# A nanobody against a desulfoferrodoxin iron-binding domain

The surface this binder covers is a patch of strands and loops, where hydrophobic side chains lie beside exposed backbone and charged residues. It belongs to a desulfoferrodoxin ferrous iron-binding domain-containing protein, and the binder is a nanobody of 123 residues.

Target sequence: MEKAYKEPTFLTDKNHIIVLEAIIGAANAAIPDSLEPFEVLVPNTSDGAAEKHLPIIETNGSHVTVKVGSNSHPMSEEHSISFVCLLTQAGEVMRVYLSPDCEPVAHFTVEKGDAPAAAYAYCNLHGFWKTEA

Starting nanobody: EVQLVESGGGLVQPGGSLTLSCAASGFTIKDRIMAWYRQAPGKKRELVAGIYSEVLIIYMDSVKGRFTISRDNAKNSVYLQMNSLRAEDTAVYYCATTKGGRRIREEENYNLWGQGTLVTVSS

Backbone model:
Amino acid sequence: MEKAYKEPTFLTDKNHIIVLEAIIGAANAAIPDSLEPFEVLVPNTSDGAAEKHLPIIETNGSHVTVKVGSNSHPMSEEHSISFVCLLTQAGEVMRVYLSPDCEPVAHFTVEKGDAPAAAYAYCNLHGFWKTEA
Amino acid sequence: EVQLVESGGGLVQPGGSLTLSCAASGFTIKDRIMAWYRQAPGKKRELVAGIYSEVLIIYMDSVKGRFTISRDNAKNSVYLQMNSLRAEDTAVYYCATTKGGRRIREEENYNLWGQGTLVTVSS
């Protein structure tokens, strides 16, 4: 079986109110001009503190825990991690939504024989963050 | 030292094809917006095509269906396949990228540019 994983591509509006994922695009085709106002969420390009934002990937058997920050990220309405994604070697993309009353931690189960490839976190103030496994 | 180096330009007949290459050195192109711009004499520089991922690609209207942008992260390179070339495609073509830029179409976001490669489409 060929390597099949694609990294997720995310967009946001200029005010960071809506986050979109671009899942499928035709080869040789371009996105519609109606999406032109949206910005690409490029990981690890914010001035935020890396020790608060870079995901930490921990694996125990089929269980994968992603903690956001070696120094735990704050979780409040004004400043929080909105979601965490895990990309696997087999090409699964899993997403866990977090709310301000949660710890900045997400839990995933990967299939037997699969393994983490990358983890992503979105901070409502400091953007998109990625750690490769 | 970071740089982008274009190649593949030249003289071609109308209806012909060229492949432009852009090799990056000193940094990896993975997770970066990459773009081709062109500038004809006396005209403003304009975006031809830009790519972030296989699902996020932009083309200018006049090249859609004729040009294809692609990237090869393993070779740290970006390509522009140009088919069905026309006289109005004559220009210097530039490869460009941005660190921290958020929009493929916004030229001011691009902070690293190649020297350019000339494409001339003429009988």

Every structure here is a model, and every verdict on binding is computed from the modelled interface, not measured. Residues are numbered sequentially along each chain, without an antibody numbering scheme. Each mutant is made from the template, meaning the best design so far, and is compared with it. The nanobody's binding loops are called CDR1, CDR2 and CDR3.

## The loops around the target's Val40 and Ile31

Would you expect phenylalanine in place of Ile33, with tyrosine in place of Gly100, to destabilise the binder–target complex? Yes, the complex is likely destabilised, and severely.

In the starting design, Ile33 of CDR1 only grazes the target's Val40, and Gly100 of CDR3 has no lasting contact. With both aromatic rings added, the mutant cannot be placed reliably on the target. The rings may crowd the loops, or CDR3 may need glycine's flexibility. Having little contact does not guarantee room for a larger side chain.

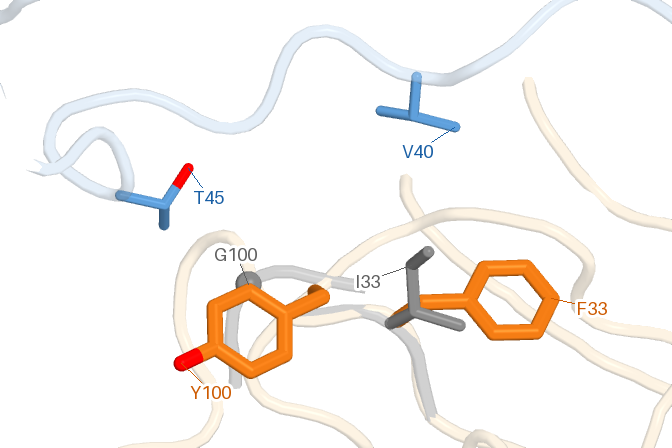
Phenylalanine in place of Ile33 and tyrosine in place of Gly100 are laid onto the template's pose near target Val40 and Thr45, with old side chains gray, new ones orange and target residues blue. In every panel, a dashed line is a polar contact in that particular model; the text follows the consensus of the predictions, so the two can differ.

What is your call on serine in place of Ile58: keep, cut or indifferent? Indifferent; predicted binding is about flat.

Ile58 of CDR2 rests against the target's Ile31, whereas the small, polar serine only brushes that residue and the target's Glu36. This suggests that the hydrophobic contact contributes little, or that something offsets its loss. The starting design remains the template.

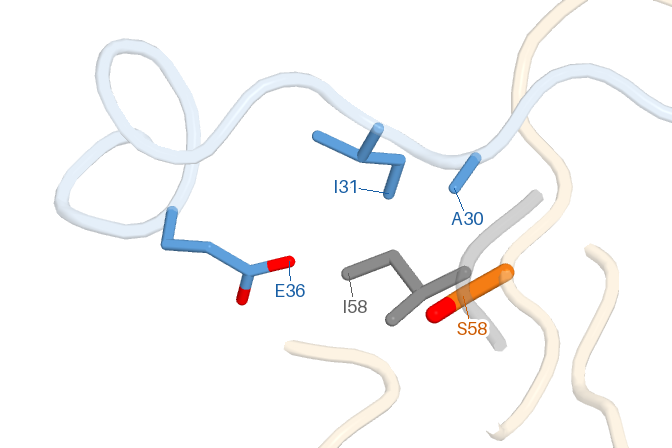
Serine in place of Ile58 is shown with target Ala30, Ile31 and Glu36.

Suppose the budget covers only mutants that improve binding. Does tyrosine in place of Arg102 qualify? It qualifies; predicted binding goes up.

Arg102 of CDR3 lies against the target's Glu39 and forms a backbone-to-backbone hydrogen bond with its Val40. Tyrosine keeps that bond and gives up the Glu39 contact. Elsewhere, the binder's Val55 leaves target Gly25, and its Arg103 loses a hydrogen bond to the backbone of target Pro37. These losses do not explain the gain, though arginine is evidently dispensable at 102. Tyr102 enters the template.

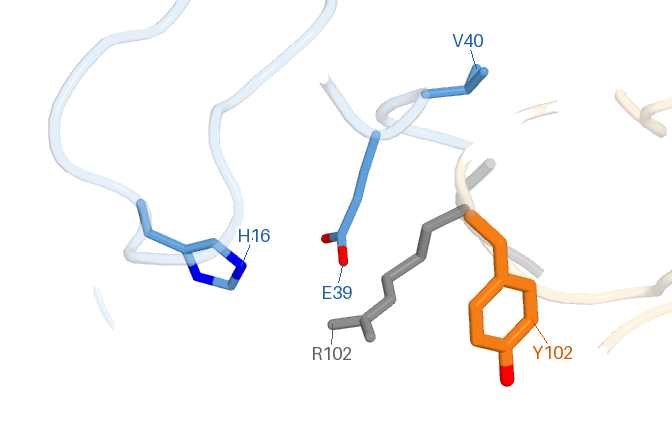
Tyrosine in place of Arg102 is shown with target His16, Glu39 and Val40.

## The charged edge and the neighbouring hydrophobic patch

Would glutamine in place of Asp31, with methionine in place of Ile33, destabilise the complex? Yes, it is likely to be far less stable.

Asp31 of CDR1 forms a salt bridge with the target's Lys130 and leans on its Pro43, but also sits near its like-charged Glu7 and Glu132. The binder's Ile33 now rests on target Val40. A neutral glutamine would remove the repulsion and the salt bridge together, while methionine replaces a compact, branched side chain with a long, flexible one. No dependable binding arrangement emerges, and either edit could be responsible.

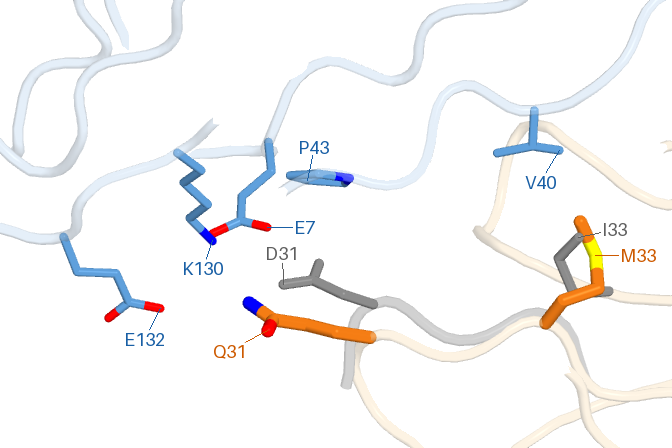
Glutamine in place of Asp31 and methionine in place of Ile33 appear with target Glu7, Val40, Pro43, Lys130 and Glu132.

Keep, cut or indifferent: methionine in place of Ile33, this time with leucine in place of Arg103? Cut; predicted binding worsens sharply.

In the template, Arg103 hydrogen-bonds to the backbone of target Glu36 and lies along Pro37 and Glu39. A leucine side chain cannot make that bond, and the mutant's position on the target becomes uncertain. Sharing Met33 with the previous mutant casts suspicion on disturbed packing at target Val40, but methionine is never tested alone.

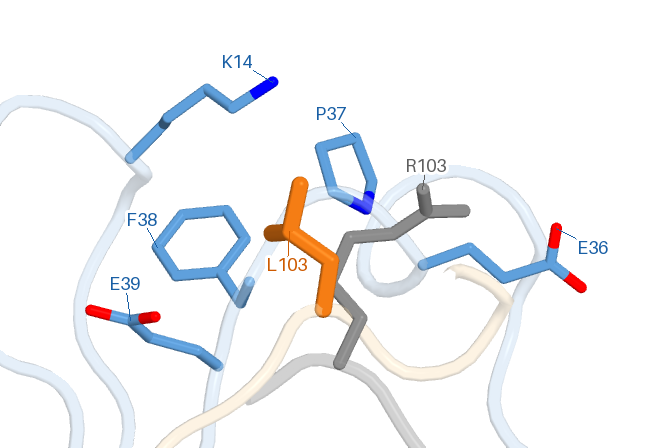
Leucine in place of Arg103 is shown with target Glu36, Pro37, Phe38 and Glu39.

If only improved binders earn a place, does valine in place of Asp31, with threonine in place of Ser53, qualify? It doesn't; computed binding drops steeply.

Ser53 of CDR2 nestles against the target's Thr9 and hydrogen-bonds to it. Threonine retains a hydroxyl but adds a methyl group that may not fit, and valine cannot replace Asp31's salt bridge to target Lys130. The model offers no trustworthy pose from which to tell these possible costs apart.

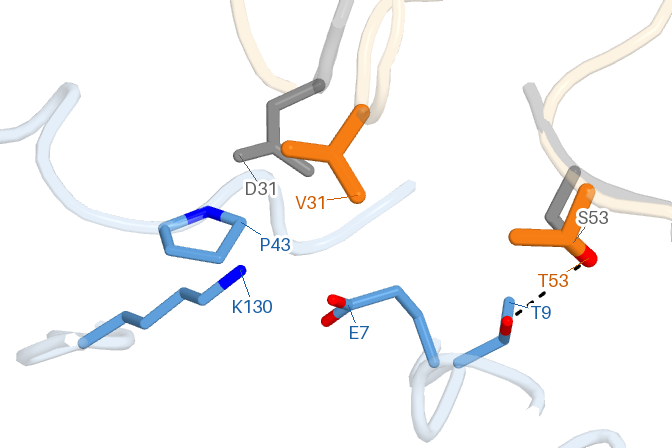
Valine in place of Asp31 and threonine in place of Ser53 appear with target Glu7, Thr9, Pro43 and Lys130.

Do you expect lysine in place of Leu56, with methionine in place of Tyr102, to destabilise the complex? Yes, a large loss of stability is predicted.

Leu56 of CDR2 sits among the target's Thr9, Leu11, Ile31 and Val40, a mostly hydrophobic setting where a charge would be costly to bury. Tyr102 holds target Val40 through its backbone, which methionine could in principle also do. Lysine is therefore the likelier reason that the mutant finds no settled fit, although the pair does not isolate it.

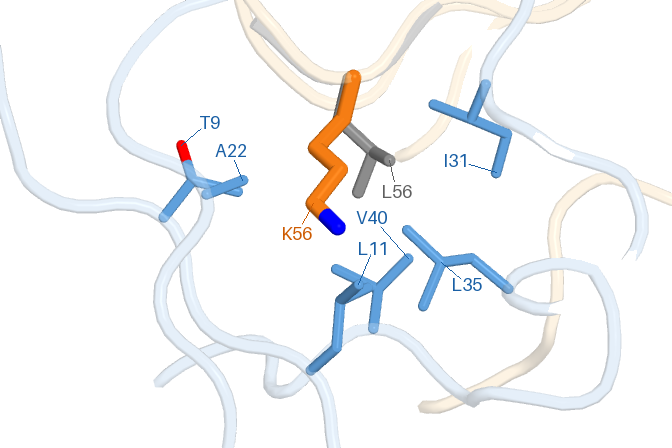
Lysine in place of Leu56 is laid onto the template's pose among target Thr9, Leu11, Ala22, Ile31 and Val40.

What is your call on glutamate in place of Asp31, with arginine in place of Tyr59? Cut; modelled binding worsens.

Glu31 preserves the salt bridge to target Lys130 and the contact with Pro43, and also presses against that lysine, but it remains near the target's acidic Glu7 and Glu132. In CDR2, Tyr59 only skims target Asn28 and Ala30, while arginine lies against Asn28 and hydrogen-bonds to its backbone. However, the binder's Ile57 loses its backbone bond with target Ile31, and its Arg103 loses the bond to target Glu36. The local gains may come at the expense of alignment elsewhere.

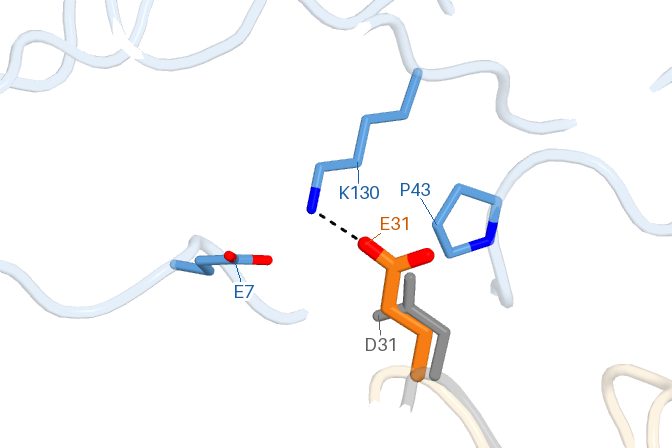
Glutamate in place of Asp31 is shown with target Glu7, Pro43 and Lys130.

## Where CDR2 and CDR3 meet the target

With funds only for better binding, does leucine in place of Ile58, with asparagine in place of Gly101, qualify? It doesn't; predicted binding goes down.

Leucine makes looser contact with target Ile31 than isoleucine does. Gly101 of CDR3 lightly touches the target's Glu39, Val40, Val42 and Thr45, whereas asparagine settles against Leu41 and hydrogen-bonds to the backbone of Val42. Since serine at 58 also loosens the Ile31 contact without a clear penalty, strain from replacing glycine is a plausible cause. The contacts alone do not settle it.

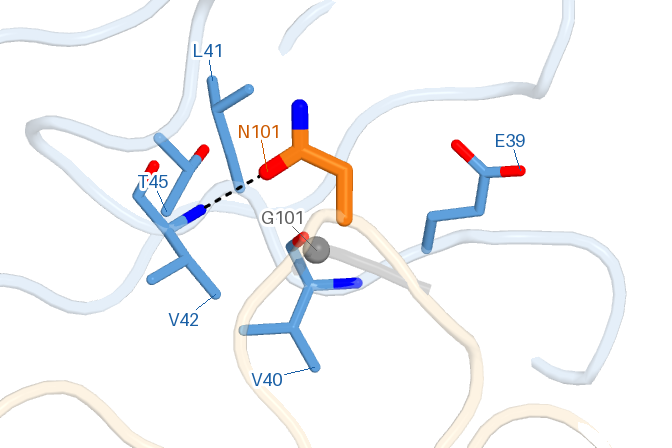
Asparagine in place of Gly101 is shown with target Glu39, Val40, Leu41, Val42 and Thr45.

Would you expect tyrosine in place of Val55 to destabilise the complex? Yes, it is likely destabilised by a wide margin.

Val55 of CDR2 fits against the target's Thr9, Ala22 and Ile24. This single edit leaves the nanobody without a convincing placement, so the effect can be assigned to position 55. The site probably suits a short hydrophobic side chain and lacks space for a ring.

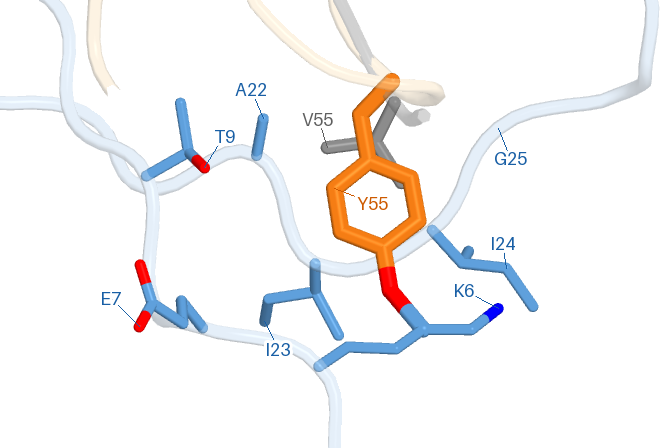
Tyrosine in place of Val55 is shown with target Thr9, Ala22, Ile24 and their neighbours.

Keep, cut or indifferent: tyrosine in place of Ile104? Cut; binding is predicted to be far worse.

Ile104 of CDR3 makes a hydrophobic contact with target Val40, which the binder's Ile33, Tyr52 and Leu56 also touch. With tyrosine, the model cannot settle on a bound arrangement. A larger side chain with a polar tip may disrupt this closely shared packing.

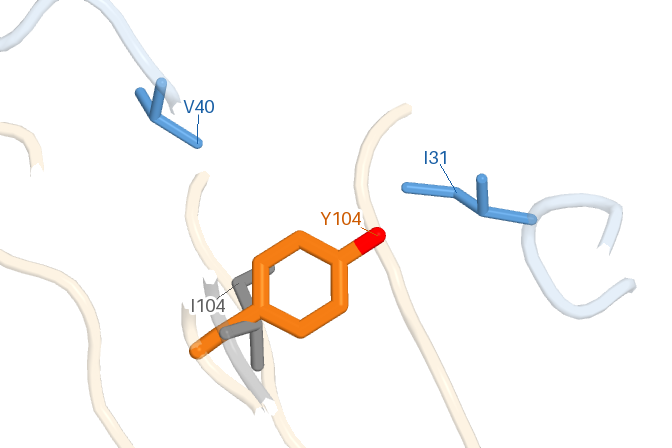
Tyrosine in place of Ile104 is shown with target Ile31 and Val40.

Does leucine in place of Ile57, with glutamate in place of Gly101, qualify for a budget reserved for improved binding? It doesn't; expected binding falls a long way.

Ile57 of CDR2 pairs its backbone with that of target Ile31, and leucine, which branches farther from the backbone, may support that extended shape less well. Glutamate adds bulk and negative charge where glycine passes close to target Glu39. Either could account for the lack of a reliable pose.

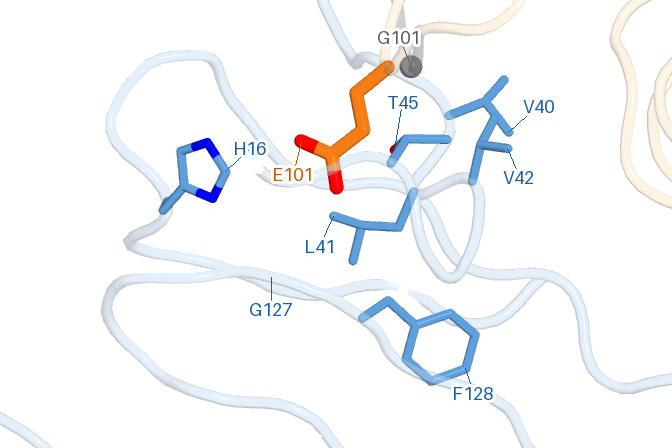
Glutamate in place of Gly101 is shown with target Val40, Leu41, Val42, Thr45 and nearby residues.

## Along the target from Glu36 to Val42

Would alanine in place of both Tyr102 and Arg103 destabilise the complex? No, the complex is likely stabilised.

Ala102 retains the backbone bond with target Val40. Ala103 still rests on target Pro37, while arginine's contacts with Glu36 and Glu39 disappear. CDR2 adjusts too: Leu56 gains contact with target Ala22, and target Thr9 loses its hydrogen bond to Ser53 and its packing with Val55 and Leu56. The contacts do not readily explain the improvement; perhaps small side chains let the loop settle at less cost. Both alanines enter the template.

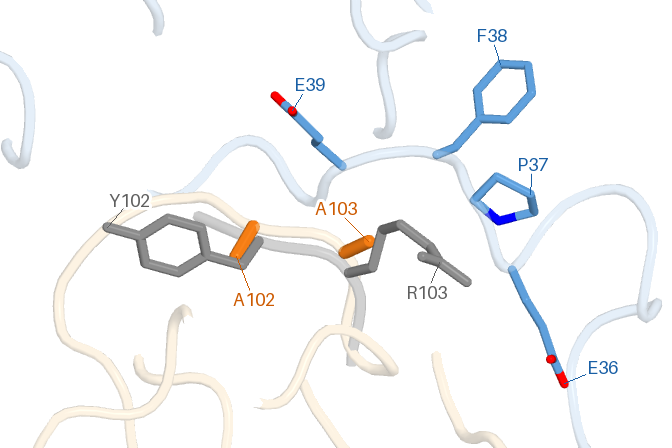
Alanines in place of Tyr102 and Arg103 appear with target Glu36, Pro37, Phe38 and Glu39.

What is your call on aspartate in place of Glu54, with serine in place of Ile58? Keep; predicted binding improves.

At position 54 of CDR2, the shorter acid maintains the salt bridge to target Lys6. Ile58 in this template lies against target Ile31 and Glu36, and serine exchanges that packing for a hydrogen bond to Glu36, a natural pairing of hydroxyl and carboxylate. Serine alone makes little difference in the starting design, so the gain could come from aspartate, from serine's changed surroundings, or from both. The template takes both edits.

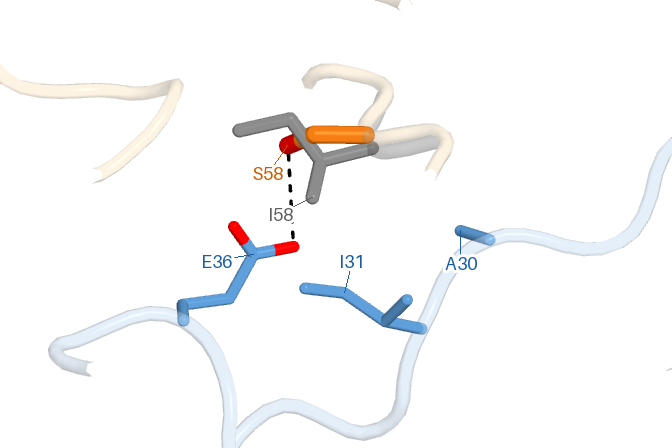
Serine in place of Ile58 appears beside target Ala30, Ile31 and Glu36.

Only stronger binders fit the budget. Does glutamate in place of both Ile33 and Ser58 qualify? It doesn't; computed binding is much weaker.

Ile33 now lies against target Val40 and Val42, which offer a charge no partner. At 58, glutamate replaces a hydrogen-bond donor to target Glu36 with a like charge. Both edits look unfavorable, and the mutant has no well-defined pose that might show which matters more.

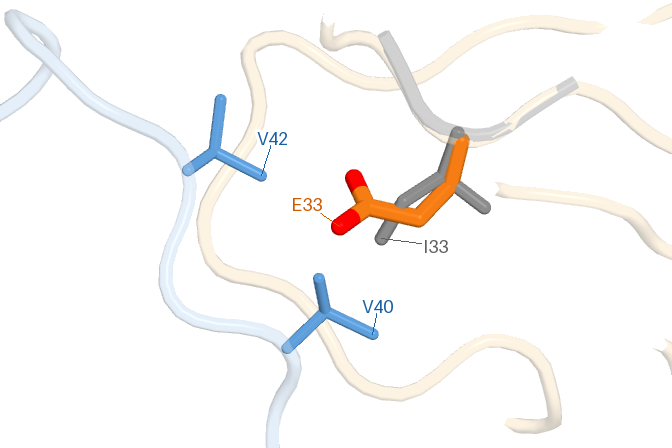
Glutamate in place of Ile33 is laid onto the template's pose beside target Val40 and Val42.

Would you expect phenylalanine in place of Gly101, with histidine in place of Ala103, to destabilise the complex? Yes, it is likely much less stable.

Gly101 just skirts the target's Val40, Val42 and Thr45, and Ala103 sits on its Pro37. With rings at both positions, the placement becomes unreliable. Added bulk may keep CDR3 from approaching closely enough for the backbone bond at 102. Position 103 accommodates arginine in earlier templates, so the glycine edit is the stronger suspect.

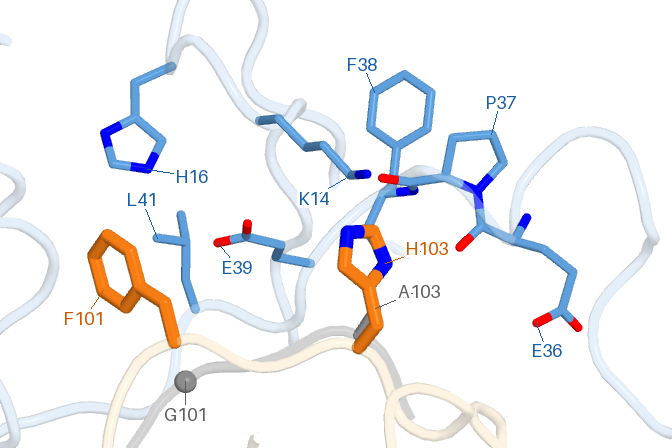
Phenylalanine in place of Gly101 and histidine in place of Ala103 appear with target His16, Glu36, Pro37, Glu39 and Leu41.

Keep, cut or indifferent: arginine in place of Ile33, with leucine in place of Ile57? Cut; modelled binding worsens greatly.

Arginine brings a long, charged side chain to where Ile33 meets target Val40 and Val42, and leucine may disturb the backbone pairing with target Ile31. No credible bound arrangement results. Both mutants containing Leu57 fare badly, so the blame cannot go to arginine alone.

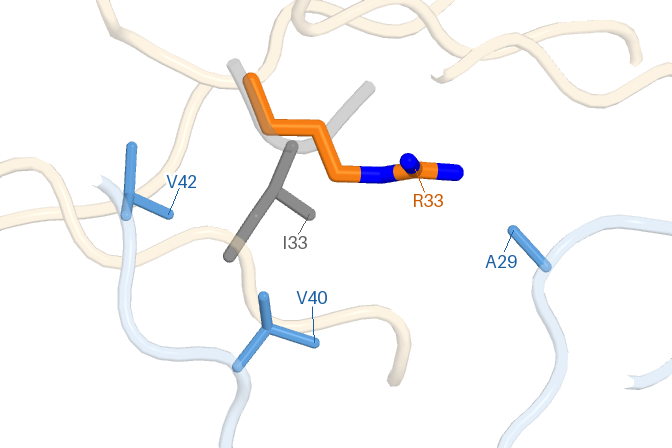
Arginine in place of Ile33 is shown with target Ala29, Val40 and Val42.

## The interface as a whole

The best design carries aspartate in place of Glu54, serine in place of Ile58, and alanine in place of both Arg102 and Arg103. Its predicted binding is far better than the starting nanobody's, with moderate confidence in the modelled interface.

Final nanobody: EVQLVESGGGLVQPGGSLTLSCAASGFTIKDRIMAWYRQAPGKKRELVAGIYSDVLISYMDSVKGRFTISRDNAKNSVYLQMNSLRAEDTAVYYCATTKGGAAIREEENYNLWGQGTLVTVSS

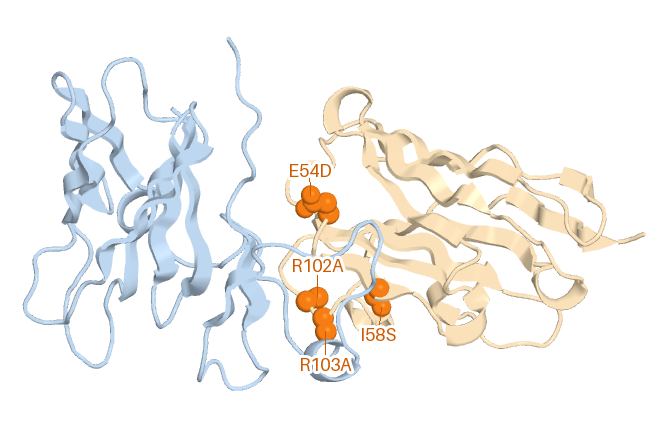
The final complex shows the target in pale blue and the binder in pale orange, with side chains that differ from the start as orange spheres.

The predictions favor a closely fitted hydrophobic centre. The binder's Ile33, Tyr52, Leu56 and Ile104 gather around target Val40, while Val55 covers target Ala22 and Ile24. Single edits argue for keeping aliphatic side chains over tyrosine at 55 and 104. Paired edits suggest, less directly, keeping isoleucine at 33 and 57 and glycine at 100 and 101, and avoiding charge at 33 and 56.

Around that centre, the models favor backbone hydrogen bonds from binder positions 57 and 102 to target Ile31 and Val40, with alanines sufficient at 102 and 103. At the polar rim, the binder's Lys30, Asp31, Asp54 and Arg105 form salt bridges with the target's Glu7, Lys130, Lys6 and Glu36, respectively, and Ser58 offers Glu36 a hydrogen bond. Overall, the predictions favor preserving this close fit over adding bulk to gain contacts.